User: The target is a phosphoribosyltransferase from the Terrabacteria group, possibly a single domain of it.

Target sequence: MKLLSEEEIGFKDKKIFKLSWENFECFADVIVKDIMSNNLHLEEVCLLGTARGALPLLTYVSHQTGIRDISIMQLKMTDSDTPFDYGEVSVLLKSLRDEFTKFIVLEDIIYKGQTVGEIQKELKKENKKIVEIYSLVIDEGYDNKLITIPIKSVSIIEKEKWVIFPWENNEINYNNDLNL

Starting nanobody, numbered sequentially along the chain: QVQLQESGGGLVQAGGSLRLSCAASGHTDTIRMYGWFRQAPGKEREFVGAIRWSTGSTSYADSVKDRFTISRDNAKNTVYLEMNNLKPEDTAVYYCAASRFYRGLRDIEGGADYWGQGTQVTVSS

In silico complex, binder last:
Amino acid sequence: MKLLSEEEIGFKDKKIFKLSWENFECFADVIVKDIMSNNLHLEEVCLLGTARGALPLLTYVSHQTGIRDISIMQLKMTDSDTPFDYGEVSVLLKSLRDEFTKFIVLEDIIYKGQTVGEIQKELKKENKKIVEIYSLVIDEGYDNKLITIPIKSVSIIEKEKWVIFPWENNEINYNNDLNL
Amino acid sequence: QVQLQESGGGLVQAGGSLRLSCAASGHTDTIRMYGWFRQAPGKEREFVGAIRWSTGSTSYADSVKDRFTISRDNAKNTVYLEMNNLKPEDTAVYYCAASRFYRGLRDIEGGADYWGQGTQVTVSS
Repeated sequence: MKLLSEEEIGFKDKKIFKLSWENFECFADVIVKDIMSNNLHLEEVCLLGTARGALPLLTYVSHQTGIRDISIMQLKMTDSDTPFDYGEVSVLLKSLRDEFTKFIVLEDIIYKGQTVGEIQKELKKENKKIVEIYSLVIDEGYDNKLITIPIKSVSIIEKEKWVIFPWENNEINYNNDLNL
Repeated sequence: QVQLQESGGGLVQAGGSLRLSCAASGHTDTIRMYGWFRQAPGKEREFVGAIRWSTGSTSYADSVKDRFTISRDNAKNTVYLEMNNLKPEDTAVYYCAASRFYRGLRDIEGGADYWGQGTQVTVSS
């Protein structure tokens, strides 16, 4: 997978890494295969995704694995002067399936792991736990000792690069290929 | 599946050097990270260092930083651990591990999919 970025970003002229829908499908299939091959009793597991960025992955994985039970969180980060270094995290929406205690967390991208950290905290309050964490992309500089479950990420980007996913439709021309 | 084979262990005097190899075979194109671990008699296995295959980025335990270096040879599907200025406390069985996923460099033990059989390193005083 090869990334190409040409856009000036609002912070420090960082390069932009763009994912295609084809890249998304390929990466998500790696996650699906791993879920189907591990020793988890899938009927006891609920998928958990964060709105909005992880919802396409959540939907795809749910359909491809047959795990129909899903939960959603929406988190809010306070503003920060430092790119990729978010402030405090608060929960805007939490819809956790009561009958489940084991959760597979799905993320689009992990930079410092603040979102996963908040998910871990929120699940612990309800005596629930994370059994796996998957992401499509992880930042090369990721090092978060507070996350107790090792993350499984399909792809990696250079430290603190900006990533645009195919559903985001920002200022990106979809006719320009991402070489992932 | 992937098989990992360590080699290069042996007996060395304190202050000496050794280079360990971890040769990977099988479906190696699925490997994203390699790690080195060691276990001394009567102790728990401990992290030594790790390397991400695609970027070559590395991290090391504080006890071996500046003395040990991890490198790779893409063509041979082999990861190396170069150990310099060896000390008696470096005596251990050294293990290679591999993961099919990227993760934090210090987190590879919890997510390693494959482990080698280990190679003994003995450092005499």

Expert: Every structure and every effect on binding discussed here is inferred by computation, not observed in an experiment.

User: The first round is Arg32Phe, in the nanobody's CDR1. What happens?

Expert: Arg32 hydrogen-bonds to the backbone of the target's Val154. The edit is expected to reduce affinity sharply, and the variant has no reliable docked position. A rigid, uncharged ring probably fits poorly where a flexible, polar chain sat. The starting design remains the incumbent, the best so far.

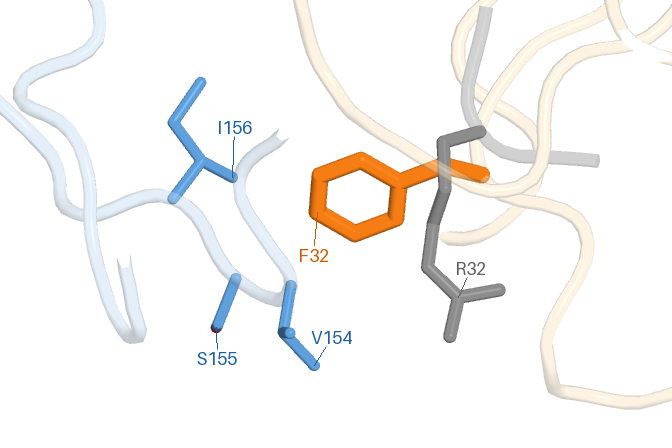
Arg32Phe beside target Val154, Ser155 and Ile156, with the old side chain gray, the new one orange and target residues blue. Only one of the repeated predictions is pictured each time, with dashes for its possible hydrogen bonds; some don't hold up in repeat predictions, and the text doesn't count them.

User: What about Ser57Tyr + Tyr102Ile?

Expert: Ser57, in CDR2, lies against the target's Glu140 and hydrogen-bonds to it. Tyr102, in CDR3, pairs its backbone with that of target Ser153 and rests on the strand formed by Val154, Ser155 and Ile156. The pair scores far below the incumbent, and its placement is uncertain. Crowding at Glu140 or loss of the ring on the strand could each be responsible.

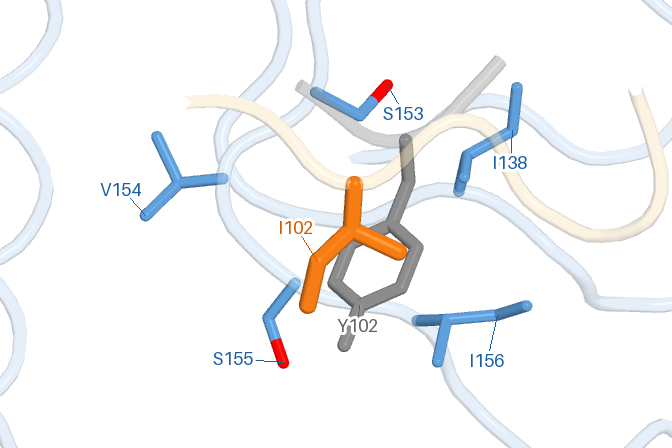
Tyr102Ile, with target Ile138 and Ser153 through Ile156.

User: And Ser57Tyr + Phe101Asn?

Expert: Ser57 again gives up its place at Glu140. Phe101, in CDR3, nestles among the target's Val30, Asp34, Tyr134, Lys152, Ser153 and Val154. The combination is predicted to be severely damaging, with no dependable binding mode. A small amide would probably leave that pocket underfilled, though its effect cannot be separated from that of Tyr57.

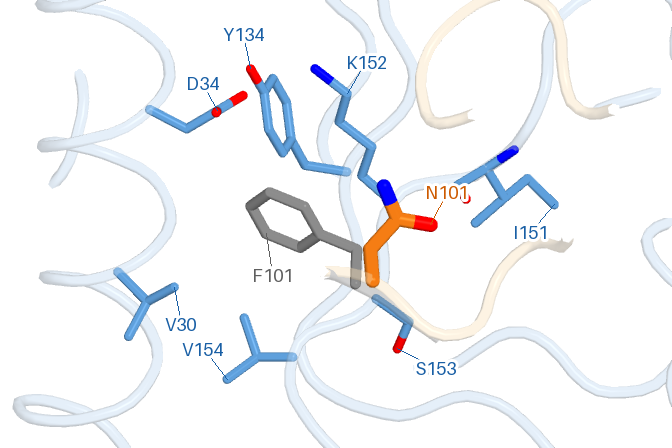
Phe101Asn laid onto the earlier design's pose, near target Val30, Asp34, Tyr134 and Val154.

User: How does Thr55Gly + Tyr102Val fare?

Expert: Thr55, in CDR2, touches and hydrogen-bonds to target Glu140, while Tyr102 covers the Val154 to Ile156 strand. The modelled interface deteriorates greatly, and no convincing complex forms. Glycine removes a hydroxyl and may loosen the loop, and valine covers less surface than tyrosine. Either could matter.

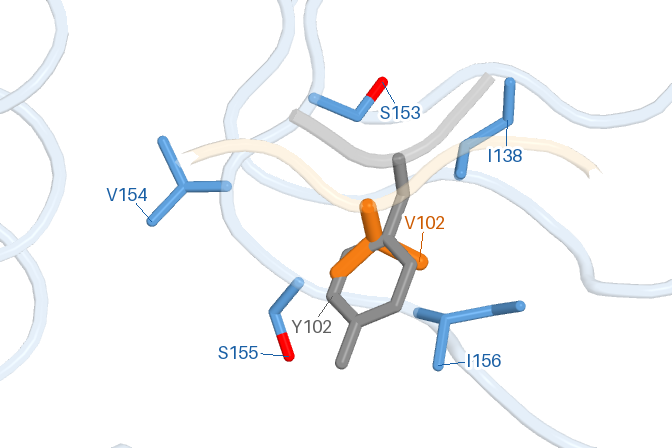
Tyr102Val, with target Ile138, Ser153, Val154, Ser155 and Ile156.

User: What does Phe101Tyr do on its own?

Expert: Phe101 occupies the pocket between the target's helix, at Val30 and Asp34, and its Tyr134 and Val154. Adding a hydroxyl is expected to reduce affinity drastically, and the nanobody can no longer be placed with confidence. The pocket may lack room or a hydrogen-bond partner for a polar group at the ring's tip.

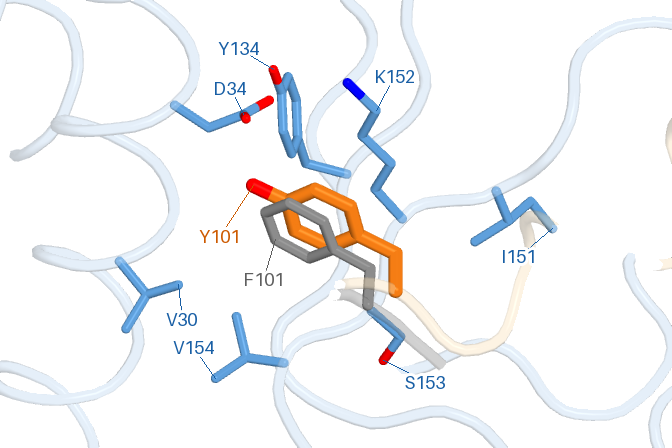
Phe101Tyr laid onto the earlier design's pose, among target Val30, Asp34, Tyr134 and Ile151 through Val154.

User: Next is Arg103Lys, also in CDR3.

Expert: Arg103 only grazes the target's Ile138, Pro150, Ile151 and Lys152. The edit is predicted to be tolerated, with essentially no change, so the incumbent stays. Lys103 brushes Ile151 and Lys152, and the nanobody's Arg106 now meets target Lys145. One long, positive side chain seems to contribute as little here as the other.

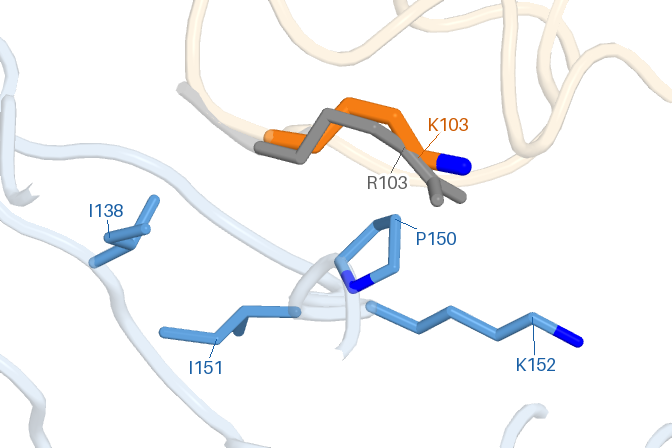
Arg103Lys near target Ile138, Pro150, Ile151 and Lys152.

User: How about Phe101Ile?

Expert: This replaces the ring that sits against target Val30, Tyr134, Val154 and their neighbors. The variant scores far below the incumbent and yields no trustworthy pose. Hydrophobicity alone appears insufficient, perhaps because a shorter, branched chain cannot fill the space as a flat ring does.

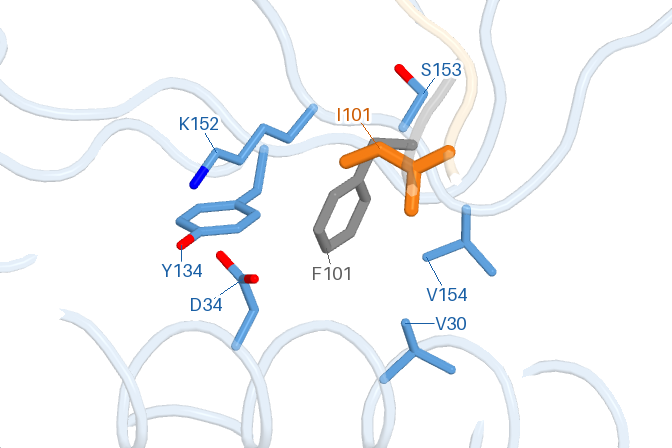
Phe101Ile, with target Val30, Asp34, Tyr134 and Lys152 through Val154.

User: What happens with Arg103Thr?

Expert: Arg103 has only glancing contact with target Ile138 and the loop from Pro150 to Lys152. The modelled interface improves greatly, and this design becomes the incumbent. Thr103 hydrogen-bonds to the backbone of target Ile151. A short polar side chain probably suits this spot because it can engage the nearby backbone with little loss of flexibility. It also removes a positive charge beside target Lys152, which lysine did not.

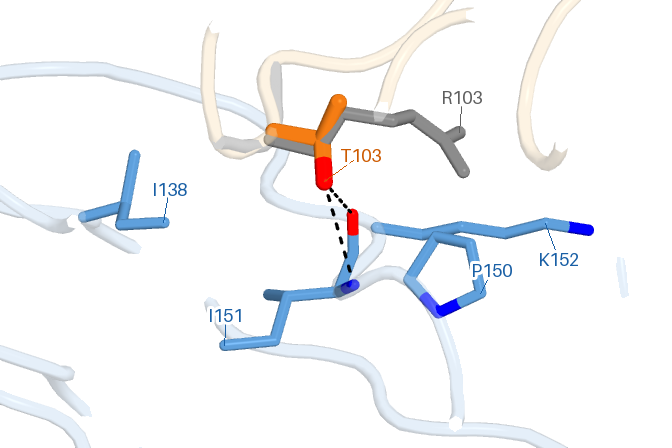
Arg103Thr beside target Ile138, Pro150, Ile151 and Lys152.

User: With Thr103 carried forward, what does Tyr102Asp do?

Expert: Tyr102 pairs with the backbone of target Ser153 and lies across Val154, Ser155 and Ile156. The edit is predicted to be strongly damaging. Asp102 keeps the backbone bond and touches target Ile138 and Ile156, but loses the packing on Val154 and Ser155. Elsewhere, the nanobody's Arg52 no longer leans on Glu140, and like charges approach: nanobody Arg106 with target Lys145, and nanobody Asp113 with target Asp34. A small carboxylate is probably a poor cover for this largely nonpolar patch.

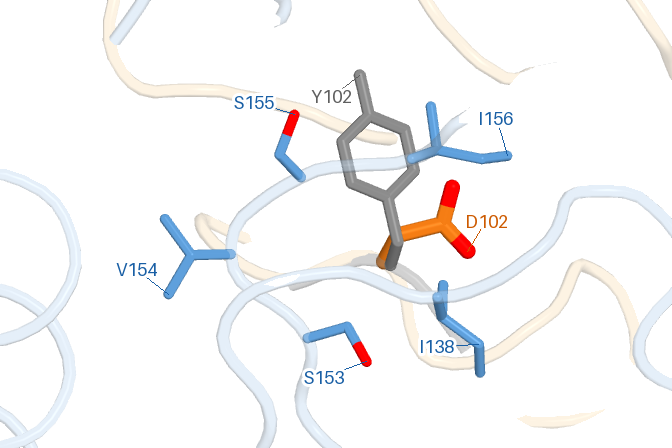
Tyr102Asp, with target Ile138 and Ser153 through Ile156.

User: And Tyr102Leu?

Expert: The same tyrosine, spanning target Val154 to Ile156, gives way to an aliphatic chain. This is expected to reduce affinity substantially, and no well-defined complex emerges. Leucine is nonpolar, so the likely shortfall is in shape and reach along the strand.

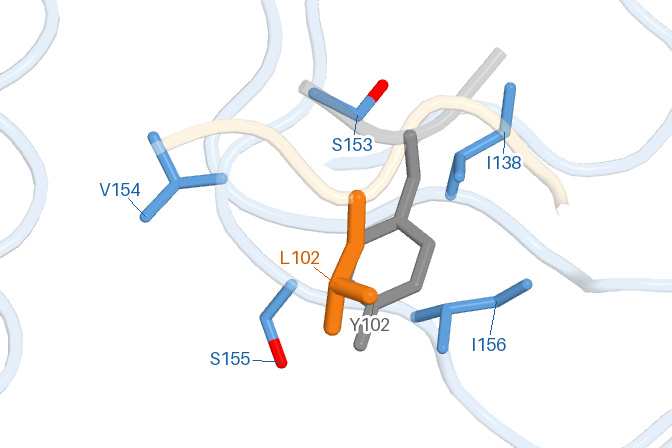
Tyr102Leu near target Ile138, Val154, Ser155 and Ile156.

User: What about Arg32Lys + Ser54Arg?

Expert: In the incumbent, Arg32 rests on target Leu3, and Ser54, in CDR2, just brushes target Ile156. The pair is predicted to be advantageous, and both edits are carried forward. Lys32 makes only faint contact with Val154, and Arg54 finds no consistent partner, so the contacts do not explain the gain. Extra positive charge near the target's acidic residues might help, but neither edit can be credited separately.

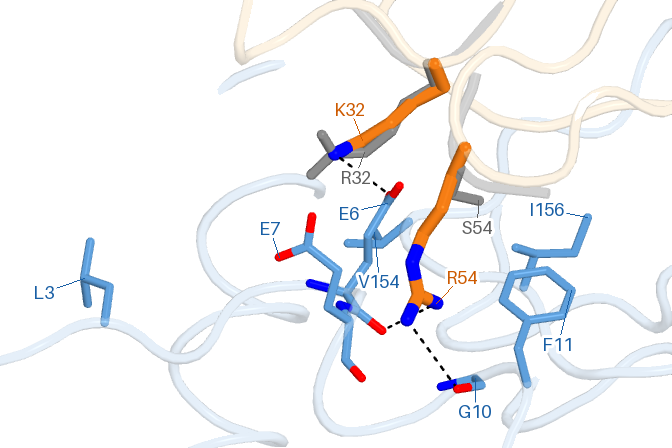
Ser54Arg + Arg32Lys, with target Leu3, Glu6, Glu7, Val154 and Ile156.

User: How does Phe101Leu + Tyr102Lys compare?

Expert: Phe101 fills the pocket by target Val30 and Tyr134, and Tyr102 lines the adjoining strand. The modelled interface deteriorates severely, leaving the binding position unresolved. Losing both rings at once probably strips out the core of the contact, although the share due to each is unknown.

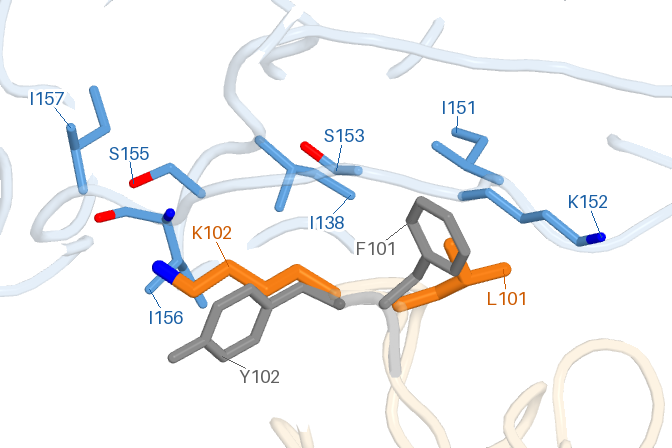
Tyr102Lys + Phe101Leu laid onto the earlier design's pose, near target Ile138, Lys152, Ser153, Ser155 and Ile156.

User: What does Tyr102Val do by itself?

Expert: Tyr102 still has its backbone bond to target Ser153 and its packing from Val154 to Ile156. The variant scores far below the incumbent. Val102 retains the backbone bond and touches Ile138 and Ile156, while the nanobody's Lys32 gains a hydrogen bond to the Val154 backbone. As with aspartate, the packing on Val154 and Ser155 disappears, suggesting that backbone pairing cannot make up for the missing ring.

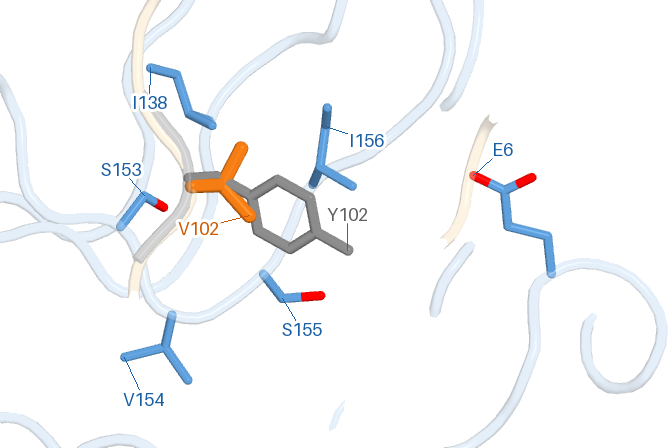
Tyr102Val, with target Glu6, Ile138 and Ser153 through Ile156.

User: What about Arg52Tyr, in CDR2?

Expert: Arg52 hydrogen-bonds to the backbone of target Glu140 and lies against Ile156. The edit is expected to enhance affinity, making this design the incumbent. Tyr52 gives up the hydrogen bond and packs against both Glu140 and Ile156. A broad, rigid ring covering their nonpolar carbons appears to be worth more than a hydrogen bond from a flexible arginine.

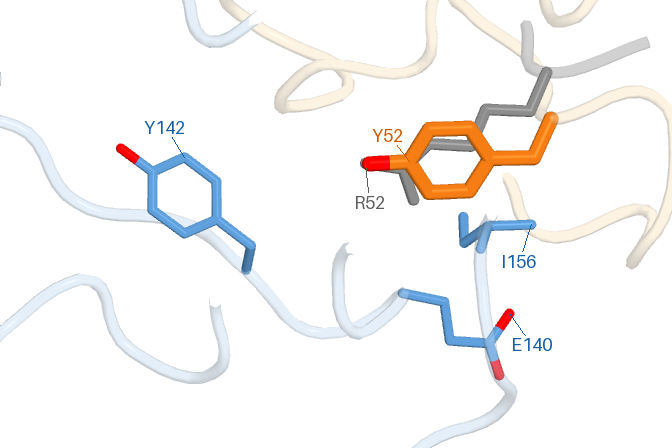
Arg52Tyr beside target Glu140, Tyr142 and Ile156.

User: And Tyr52Arg + Phe101Trp?

Expert: Tyr52 sits on target Glu140 and Ile156, and Phe101 holds the pocket by Val30. The pair scores below the incumbent, so neither edit is kept. Arg52 recovers its backbone hydrogen bond and touches both of the tyrosine's partners. Trp101 keeps the phenylalanine's contacts and adds target Ile31, so the pocket seems able to admit a larger ring. Undoing the previous gain could account for the decline, which leaves tryptophan's own effect unclear.

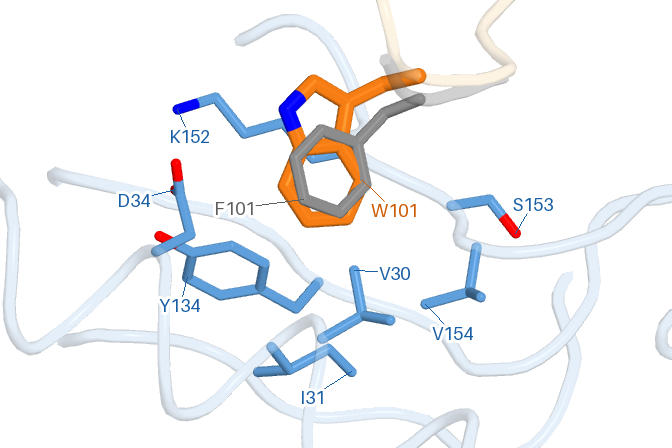
Phe101Trp among target Val30, Ile31, Asp34, Tyr134 and Val154.

User: Which design comes out best overall?

Expert: The one carrying Arg32Lys + Arg52Tyr + Ser54Arg + Arg103Thr, which scores far above the start and has a confidently predicted interface.

Its sequence is: QVQLQESGGGLVQAGGSLRLSCAASGHTDTIKMYGWFRQAPGKEREFVGAIYWRTGSTSYADSVKDRFTISRDNAKNTVYLEMNNLKPEDTAVYYCAASRFYTGLRDIEGGADYWGQGTQVTVSS

In this model, Arg54 does find partners, lying against target Glu6 and Ile156 and hydrogen-bonding to the Ile156 backbone. Tyr102 also touches and hydrogen-bonds to Glu6.

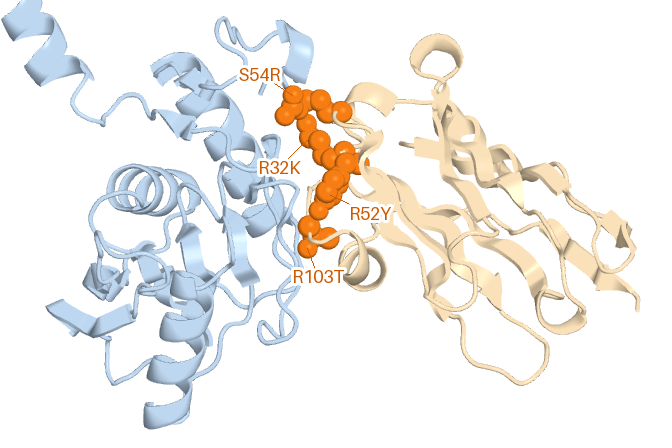
The whole final complex, with the target pale blue, the nanobody pale orange and the side chains that differ from the start as orange spheres.

User: So what does this target want from a binder?

Expert: The predictions favor two adjacent aromatic residues in CDR3: Phe101 in the pocket by target Val30, Tyr134 and Val154, and Tyr102 along the strand, its backbone paired with Ser153. Beside them, the short, polar Thr103 engages the target's Ile151 backbone. Arg100 forms a salt bridge with target Asp34, though no round tests it.

In CDR2, they favor a tyrosine at 52 over target Glu140 and Ile156. The small hydroxyl residues Thr55 and Ser57 hydrogen-bond to Glu140 and seem worth keeping, although they are only ever changed alongside other edits. Lys32 and Arg54 are supported as a pair.

The predictions argue against tyrosine or isoleucine at 101, smaller acidic or aliphatic side chains at 102, long positive ones at 103, and phenylalanine at 32.